The target is a Toprim domain-containing protein from Nostocales.

Target sequence: MGYALGTKRTKGWFYFYLGGKPTDEIHSCVLCKSPIDALSCGALGIAANSGMPQTRMMFLAVDSPKSLPLDFLSKVRAITVACSHDDMGRSMAQAIKELLPHSNIVQPQALDWNAELLQYSRQEKVRLQEAEKKKNRGLER

Starting nanobody, numbered sequentially along the chain: QVQLVESGGGLVQAGGSLRLSCAASGSISRFYIMGWYRQAPGKQRELVAAILFGEITHYADSVKGRFTLSRDNAKNTVYLQMNSLKPEDTAVYYCNVIGYGNYWGQGTQVTVSS

Co-folded model of the target and the binder:
């Protein structure tokens, strides 16, 4: 599912959907500063659930709060502002919160959501390696 | 231990096409994001195209409509079809894969002559 609508030769939106059925009402939206962050948040959500989310989620990247589709977003039940862990990200998140007071701000532990995904993927690699060692040790008995 | 093997670069005339491929050597059972970055001389490395779980793609504005990113799920291989190449596409192209680690290829040179 897409990207394209809202992105364009004038600055715009990159977005996609995950979870639920394509015909389901959009339950939640995750707002990001960039397409790679939006993709990273999508990947983290799937990893955390060991699969697709149970509800229809939208992931939306915009280059500024002024580009937000506020009429649409005001109708979405749950909005997560997933901005980077620095002064610029906090400032952008606060500006979005003023425009969408029902939104919730979530920061990554790393600098941004792509870095958060990279950290998560390293941790998964370690866990897989440890699981293989235990499996091989068990087979030797 | 995963290595990315890039191929398909080279010298091509403007307007021509190239197909880059990036194959993972070793055991990787899960990929989150796969894609291509490029770095021209004197410039910062920039994202060209990325794909999430083989379905959701993003392209840089400068290549949209000319480049197509695809994935072979069975081979853990990502492809970048580059059409209508321009001299400004000249760069070293790097494959990046995120999944059970973060992996980069060594890069493959693409040179587009005018």
């Amino acid at each position: 599912m897409g990207y394209a609508l809202g992105t364009k030769r004038t600055k715009g939106w990159f977005y996609f959907y995950l979870g639920g059925k394509p015909t389901d009402e959009i339950h939640s939206c995750v707002l990001c500063k960039s397409p790679i962050d939006a993709l990273s948040c999508g990947a983290l959500g799937i990893a955390a659930n060991s699969g697709m989310p149970q509800t229809r989620m939208m992931f939306l990247a915009v280059d500024s709060p002024k580009s937000l589709p506020l009429d649409f977003l005001s109708k979405v039940r749950a909005i997560t502002v997933a901005c980077s862990h620095d002064d610029m990200g906090r400032s952008m998140a606060q500006a979005i919160k003023e425009l969408l007071p029902h939104s919730n701000i979530v920061q990554p532990q790393a600098l941004d959501w792509n870095a958060e995904l990279l950290q998560y993927s390293r941790q998964e690699k370690v866990r897989l390696q440890e699981a293989e060692k235990k499996k091989n040790r068990g087979l030797e008995r | 231990q995963v290595q990315l093997v890039e191929s398909g670069g080279g010298l091509v005339q403007a307007g021509g096409s190239l197909r880059l491929s990036c194959a993972a050597s070793g055991s990787i059972s899960r990929f989150y994001i796969m894609g291509w970055y490029r770095q021209a001389p004197g410039k910062q490395r920039e994202l060209v195209a990325a794909i999430l779980f083989g379905e959701i793609t993003h392209y840089a504005d400068s290549v949209k409509g000319r480049f197509t990113l695809s994935r072979d799920n069975a081979k853990n291989t990502v492809y970048l079809q580059m059409n209508s190449l321009k001299p400004e596409d000249t760069a070293v192209y790097y494959c990046n894969v995120i999944g059970y680690g973060n992996y980069w290829g060594q890069g493959t040179q693409v040179t587009v002559s005018s």

All structures and outcomes described here are computed predictions, not measurements of binding.

The first design, F53G/N102S, was predicted to improve binding greatly and became the parent. In the nanobody's CDR2, F53 had rested against target I46, whereas glycine made no lasting contact. In CDR3, N102 had lain against target L118, which serine only grazed. Reduced contact does not explain a gain. Smaller residues may have let the loops settle more comfortably, but neither mutation can be credited alone.

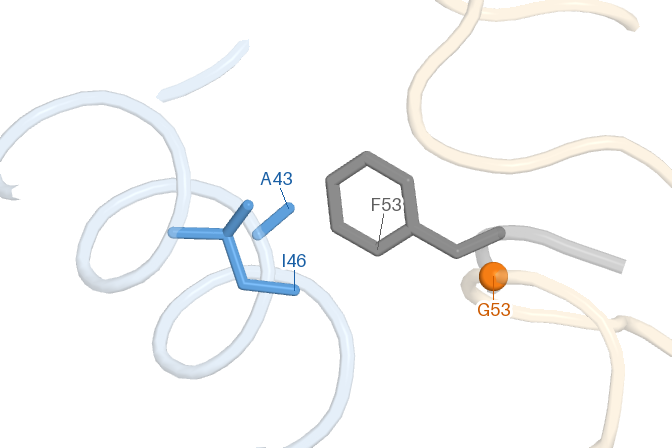
F53G near target A43 and I46, with the old side chain in gray, the new residue in orange and target residues in blue. The close-ups each come from a single predicted structure, whose polar contacts are dashed; only those that persist from model to model count as bonds in the text.

L52V/G99I came out far behind in the prediction and was discarded. In the parent, CDR2 residue L52 lay against a largely nonpolar patch formed by target F16, L39, G42 and A43, while G99 in CDR3 just brushed target S121. The model could not place the variant reliably. Valine may have been too short for the patch, or isoleucine too bulky for a position held by glycine.

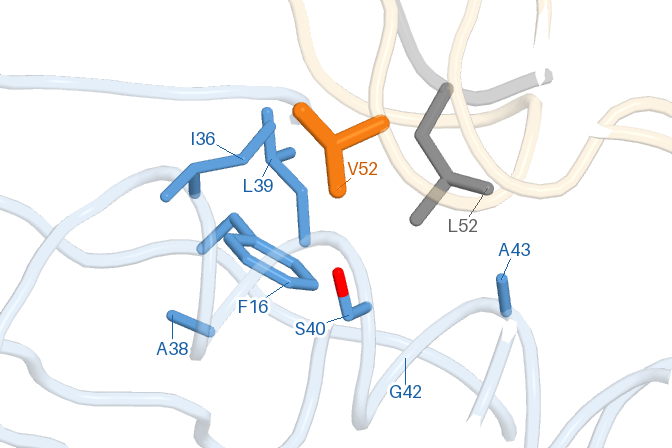
L52V laid onto the parent's pose, with target F16, L39, G42, A43 and their neighbors.

Y32K, in CDR1, was predicted to be strongly deleterious and was not kept. The tyrosine had leaned on target A43 and formed a hydrogen bond with target E124. Lysine could in principle pair with that glutamate, but no dependable binding geometry emerged, suggesting that this parent relied on the tyrosine.

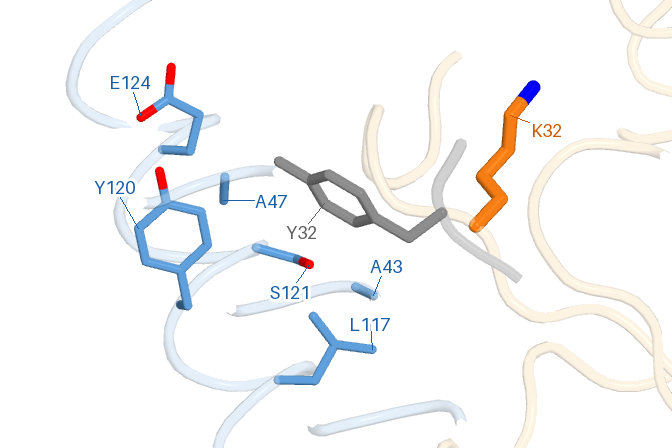
Y32K, with target A43, L117, Y120, S121 and E124.

Y32R was also much less likely to bind, by the model, and the parent stayed. Arginine offers both a positive charge and a flat hydrogen-bonding group, yet its complex was just as unresolved. In this background, neither basic residue appeared to replace the tyrosine's hold on target A43 and E124.

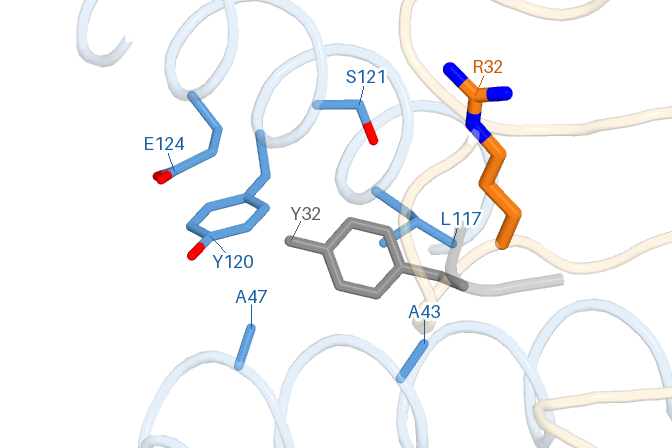
Y32R, with target A43, L117, Y120, S121 and E124.

Y100E, in CDR3, gave a predicted loss and was dropped. The tyrosine had lain along target E124 and L128, on the same helix as K125. Glutamate only skimmed K125, and binder I33 lost its contact with target L117. A negative charge close to E124 may have been unwelcome, with no salt bridge to K125 to compensate.

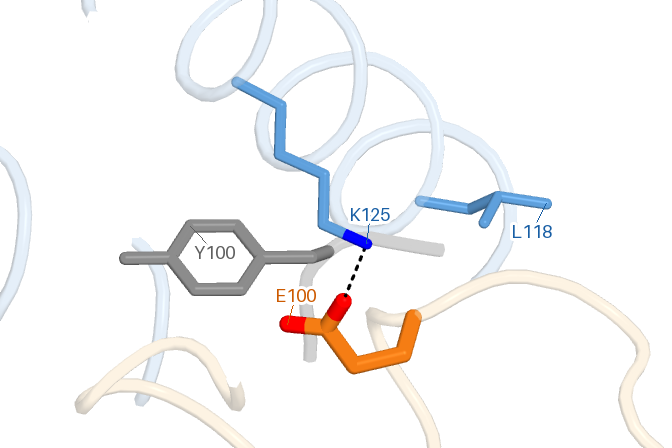
Y100E, with the parent laid onto the new pose and target L118 and K125 drawn.

Y100D was predicted to impair binding severely and was likewise set aside. The model found no trustworthy arrangement for this complex. Aspartate holds its charge closer to the backbone than glutamate does, so it may have had less freedom to avoid target E124, while offering little nonpolar surface to L128.

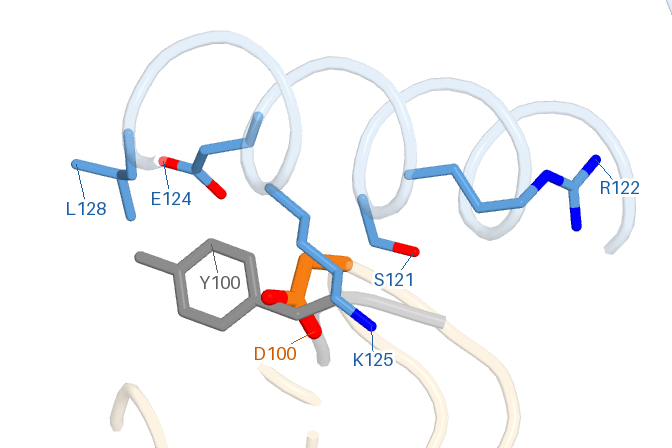
Y100D laid onto the parent's pose, with target S121, R122, E124, K125 and L128.

I33V/Y103L brought a large predicted loss and was rejected. I33, in CDR1, had touched both L39 and L117 of the target, spanning two helices, whereas Y103 in CDR3 had only fleeting contact with target K125. The variant's position on the target was uncertain. Shortening I33 seemed the likelier cause, although this design alone could not separate the mutations.

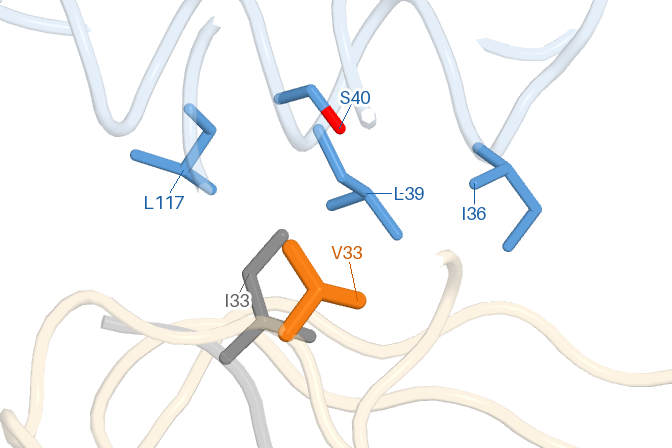
I33V, with target I36, L39, S40 and L117.

G101E, in CDR3, came out behind in the prediction and was not carried forward. Glycine had merely brushed target S121 and R122, while glutamate lay against R122 and formed a salt bridge with it. Binder F31 also reached target A47, but binder L52 lost target F16 and binder Y100 lost target E124. The new ion pair apparently did not repay these rearrangements or the loss of glycine's flexibility.

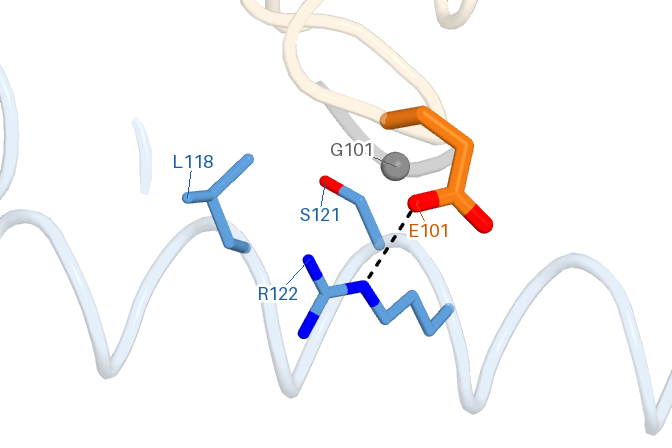
G101E, with target L118, S121 and R122.

Y103L alone was predicted to be neutral, and the parent was retained. Leucine gave up the tyrosine's marginal contact with target K125, and the nanobody shifted. CDR1 gained contacts with target A47, L118 and Y120, while CDR2 lost contacts with F16, L18 and G42. This tolerance pointed to I33V as the main liability in the earlier pair.

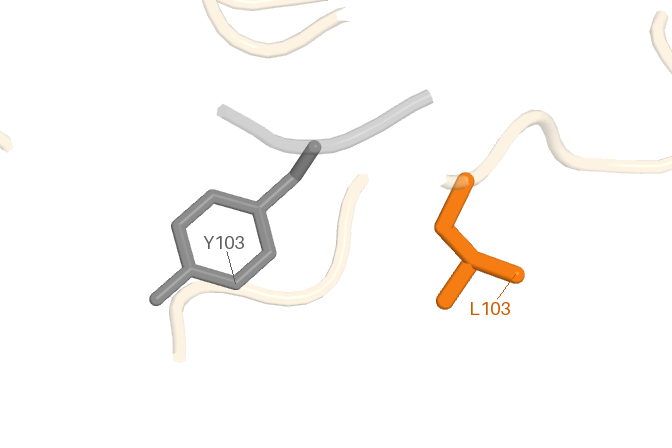
Y103L, with the parent laid onto the new pose and no target residue close enough to be drawn.

H58A, in CDR2, was predicted to be strongly beneficial and became the new parent. Histidine had sat against target F14 and P35, whereas alanine lay against F14 and F16, aromatic residues on the same strand. Binder L52 extended its contacts to target L18 and I46, although binder I98 lost target L118. Replacing a polar ring with a methyl group probably allowed CDR2 to sit closer to this hydrophobic surface.

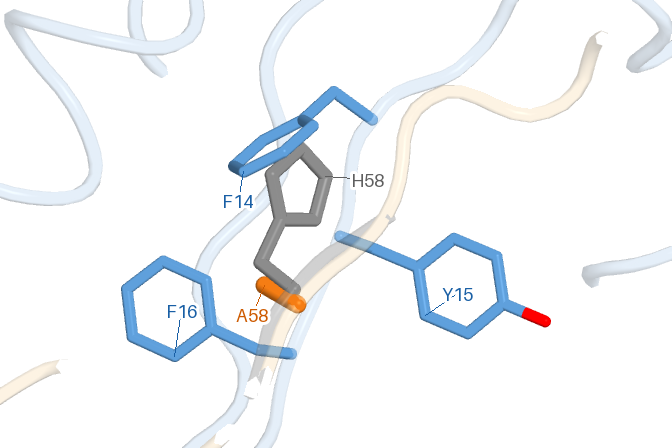
H58A, with the parent laid onto the new pose and target F14, Y15 and F16 drawn.

I56T left predicted binding about the same and was not adopted. The isoleucine, in CDR2, had contacted target F16, L18 and M52, while threonine kept only L18. Threonine preserves the branched shape but is smaller and more polar, so full hydrophobic coverage seemed dispensable at this position.

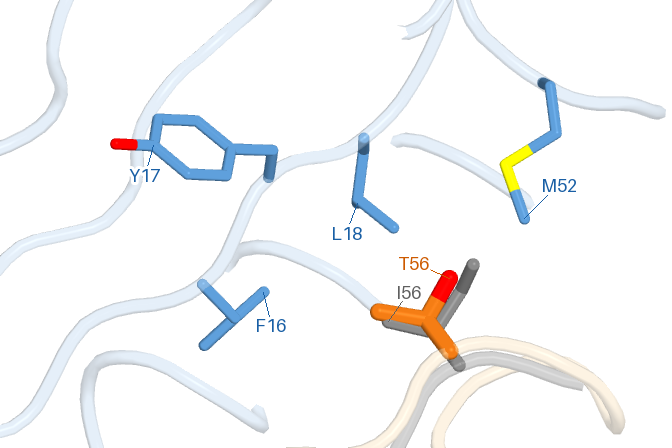
I56T, with target F16, Y17, L18 and M52.

S102F was predicted to be deleterious, leaving the parent in place. Serine had scarcely reached target L118, and the phenyl ring found target I36 instead. Binder S29 gained a hydrogen bond to target S121, and binder F31 met target A47 and Y120. However, binder Y32, I33 and L52 lost target A43, L117 and L18, respectively. The ring may have made room for itself at the expense of more useful contacts.

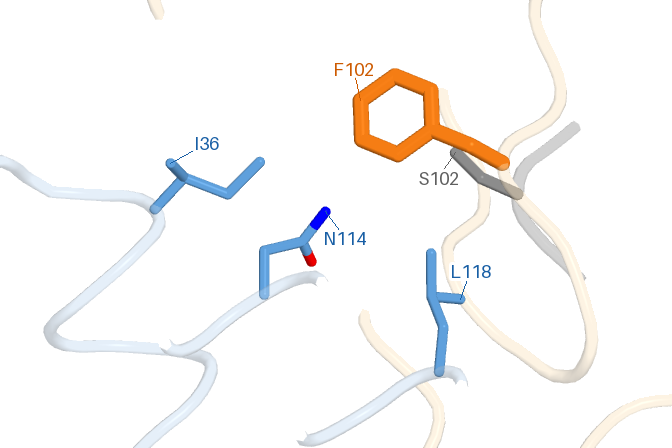
S102F, with target I36, N114 and L118.

Y32K, now made on the parent carrying H58A, came out ahead in the prediction and was carried forward. Here the tyrosine had rested against target A43, L117, Y120 and S121, without its earlier hydrogen bond to E124. Lysine kept the L117 contact and formed a salt bridge with E124, although binder I33 and I98 lost touch with L117. The same mutation had been a large predicted loss before H58A. Plausibly, a better seated CDR2 had made the tyrosine dispensable and positioned lysine to reach the glutamate.

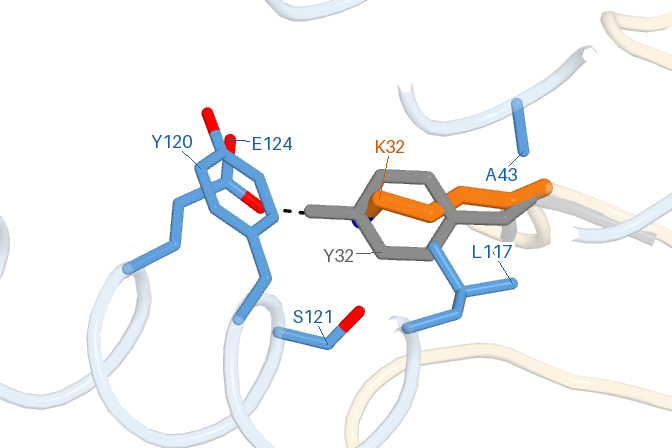
Y32K, with target A43, L117, Y120, S121 and E124.

Y100K/S102N was far less likely to bind, by the model, and was discarded. In this parent, binder Y100 lay against target K125, so lysine brought like charges together. Asparagine at 102 also weakened the contact that serine now made with target L118. Binder L47 lost target L39, and new contacts elsewhere, including a hydrogen bond from binder K64 to target Y15, did not compensate. Repulsion was a plausible cause, but the return to asparagine may have contributed.

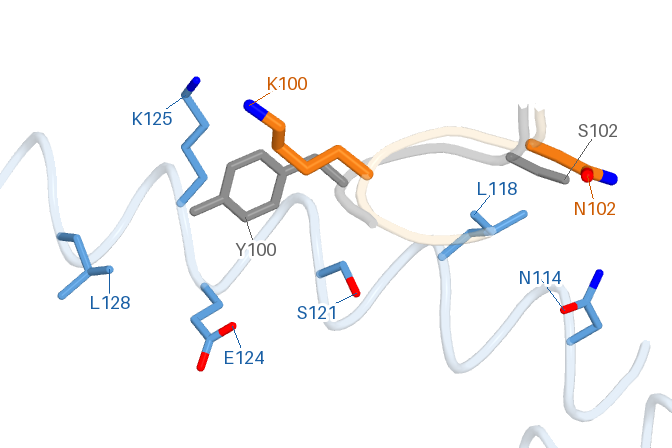
Y100K/S102N, with target N114, L118, S121, E124, K125 and L128.

L52W produced a large predicted loss and was not kept. Leucine had fitted among target F16, L18, G42, A43 and I46. Tryptophan retained F16 and A43 and added L39, but lost the rest. Binder K32 lost its salt bridge to target E124, which paired with binder R30 instead, and binder L47 and I56 lost target L39 and F16, respectively. The indole was probably too large for the site, disturbing contacts well beyond it.

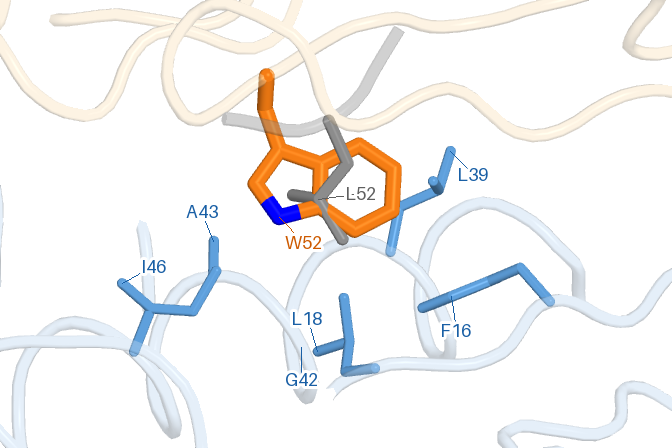
L52W, with target F16, L18, L39, G42, A43 and I46.

Y100T was neutral in the prediction, so the parent was unchanged. Where tyrosine had contacted only target K125, threonine touched S121, R122 and K125, with a backbone hydrogen bond to R122. Binder I33 regained target L117, while binder I56 lost target F16 and binder S102 lost target L118. At least in this background, a small uncharged residue appeared able to stand in for the aromatic ring.

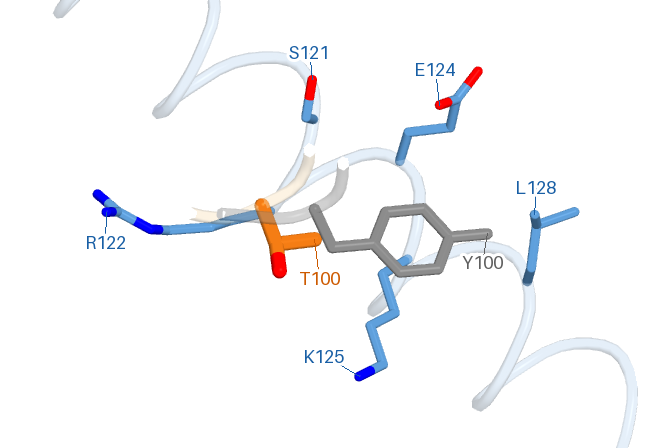
Y100T, with target S121, R122, E124, K125 and L128.

A58L was predicted to impair binding greatly and was rejected. Alanine had contacted both F14 and F16 of the target, but leucine kept only F16, and the nanobody moved. Binder L47, L52 and I56 lost target P35, I46 and F16, respectively. Since both histidine and leucine fared much worse than alanine, small size seemed to matter more here than hydrophobicity.

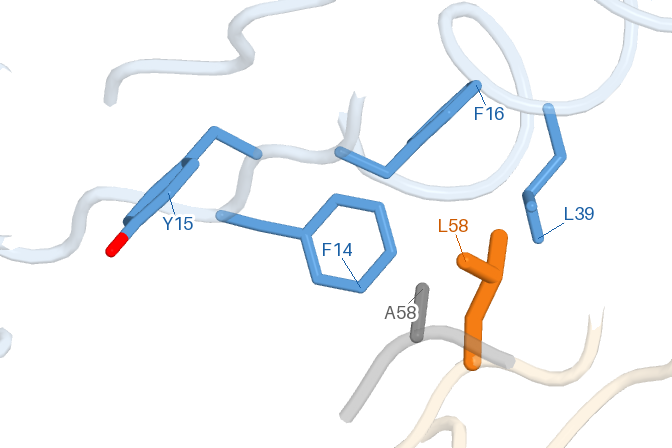
A58L, with target F14, Y15, F16 and L39.

I56F/Y100H fell far behind in the prediction and was dropped. The parent's I56 had contacted target F16, L18 and M52, and its Y100 had contacted target K125, but the variant could not be placed with any certainty. Phenylalanine may have crowded the target strand, or histidine may have been a poor partner for the charged helix. Neither mutation was tested alone.

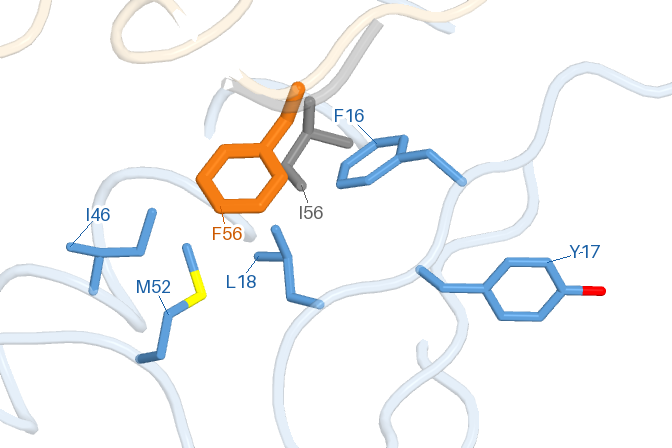
I56F, with target F16, Y17, L18, I46 and M52.

The best design overall carried Y32K/F53G/H58A/N102S. It came out far ahead of the starting nanobody in the prediction, with a confidently modelled interface.

Final sequence: QVQLVESGGGLVQAGGSLRLSCAASGSISRFKIMGWYRQAPGKQRELVAAILGGEITAYADSVKGRFTLSRDNAKNTVYLQMNSLKPEDTAVYYCNVIGYGSYWGQGTQVTVSS

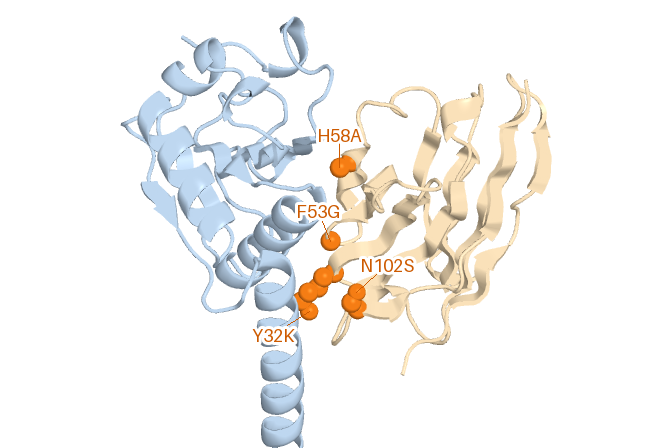
The final complex, with the target in pale blue, the nanobody in pale orange and side chains that differ from the start as orange spheres.

The predictions favor a binder that fits closely against the hydrophobic surface formed by target F14, F16 and L18 and the neighboring helix from P35 to I46. On the nanobody, this calls for a medium-sized aliphatic residue at 52, with leucine the best tested, and a very small one at 58, ideally alanine. Isoleucine at 33 appears worth keeping against target L39, which binder L47 and A50 also cover, while position 56 accepts isoleucine or threonine. Glycine at 53 and serine at 102 are favored as a pair.

On the target helix bearing L117 to K125, the predictions favor lysine at binder position 32 to pair with E124, but only with alanine already at 58. They also favor an uncharged tyrosine or threonine at 100 and retention of glycine at 101. They disfavor added bulk at 52, 58 and 102, acidic residues at 100 and 101, and possibly lysine at 100, next to target K125. A new salt bridge or hydrophobic contact is not enough for a predicted gain, and seems to help only when the rest of the interface can accommodate it.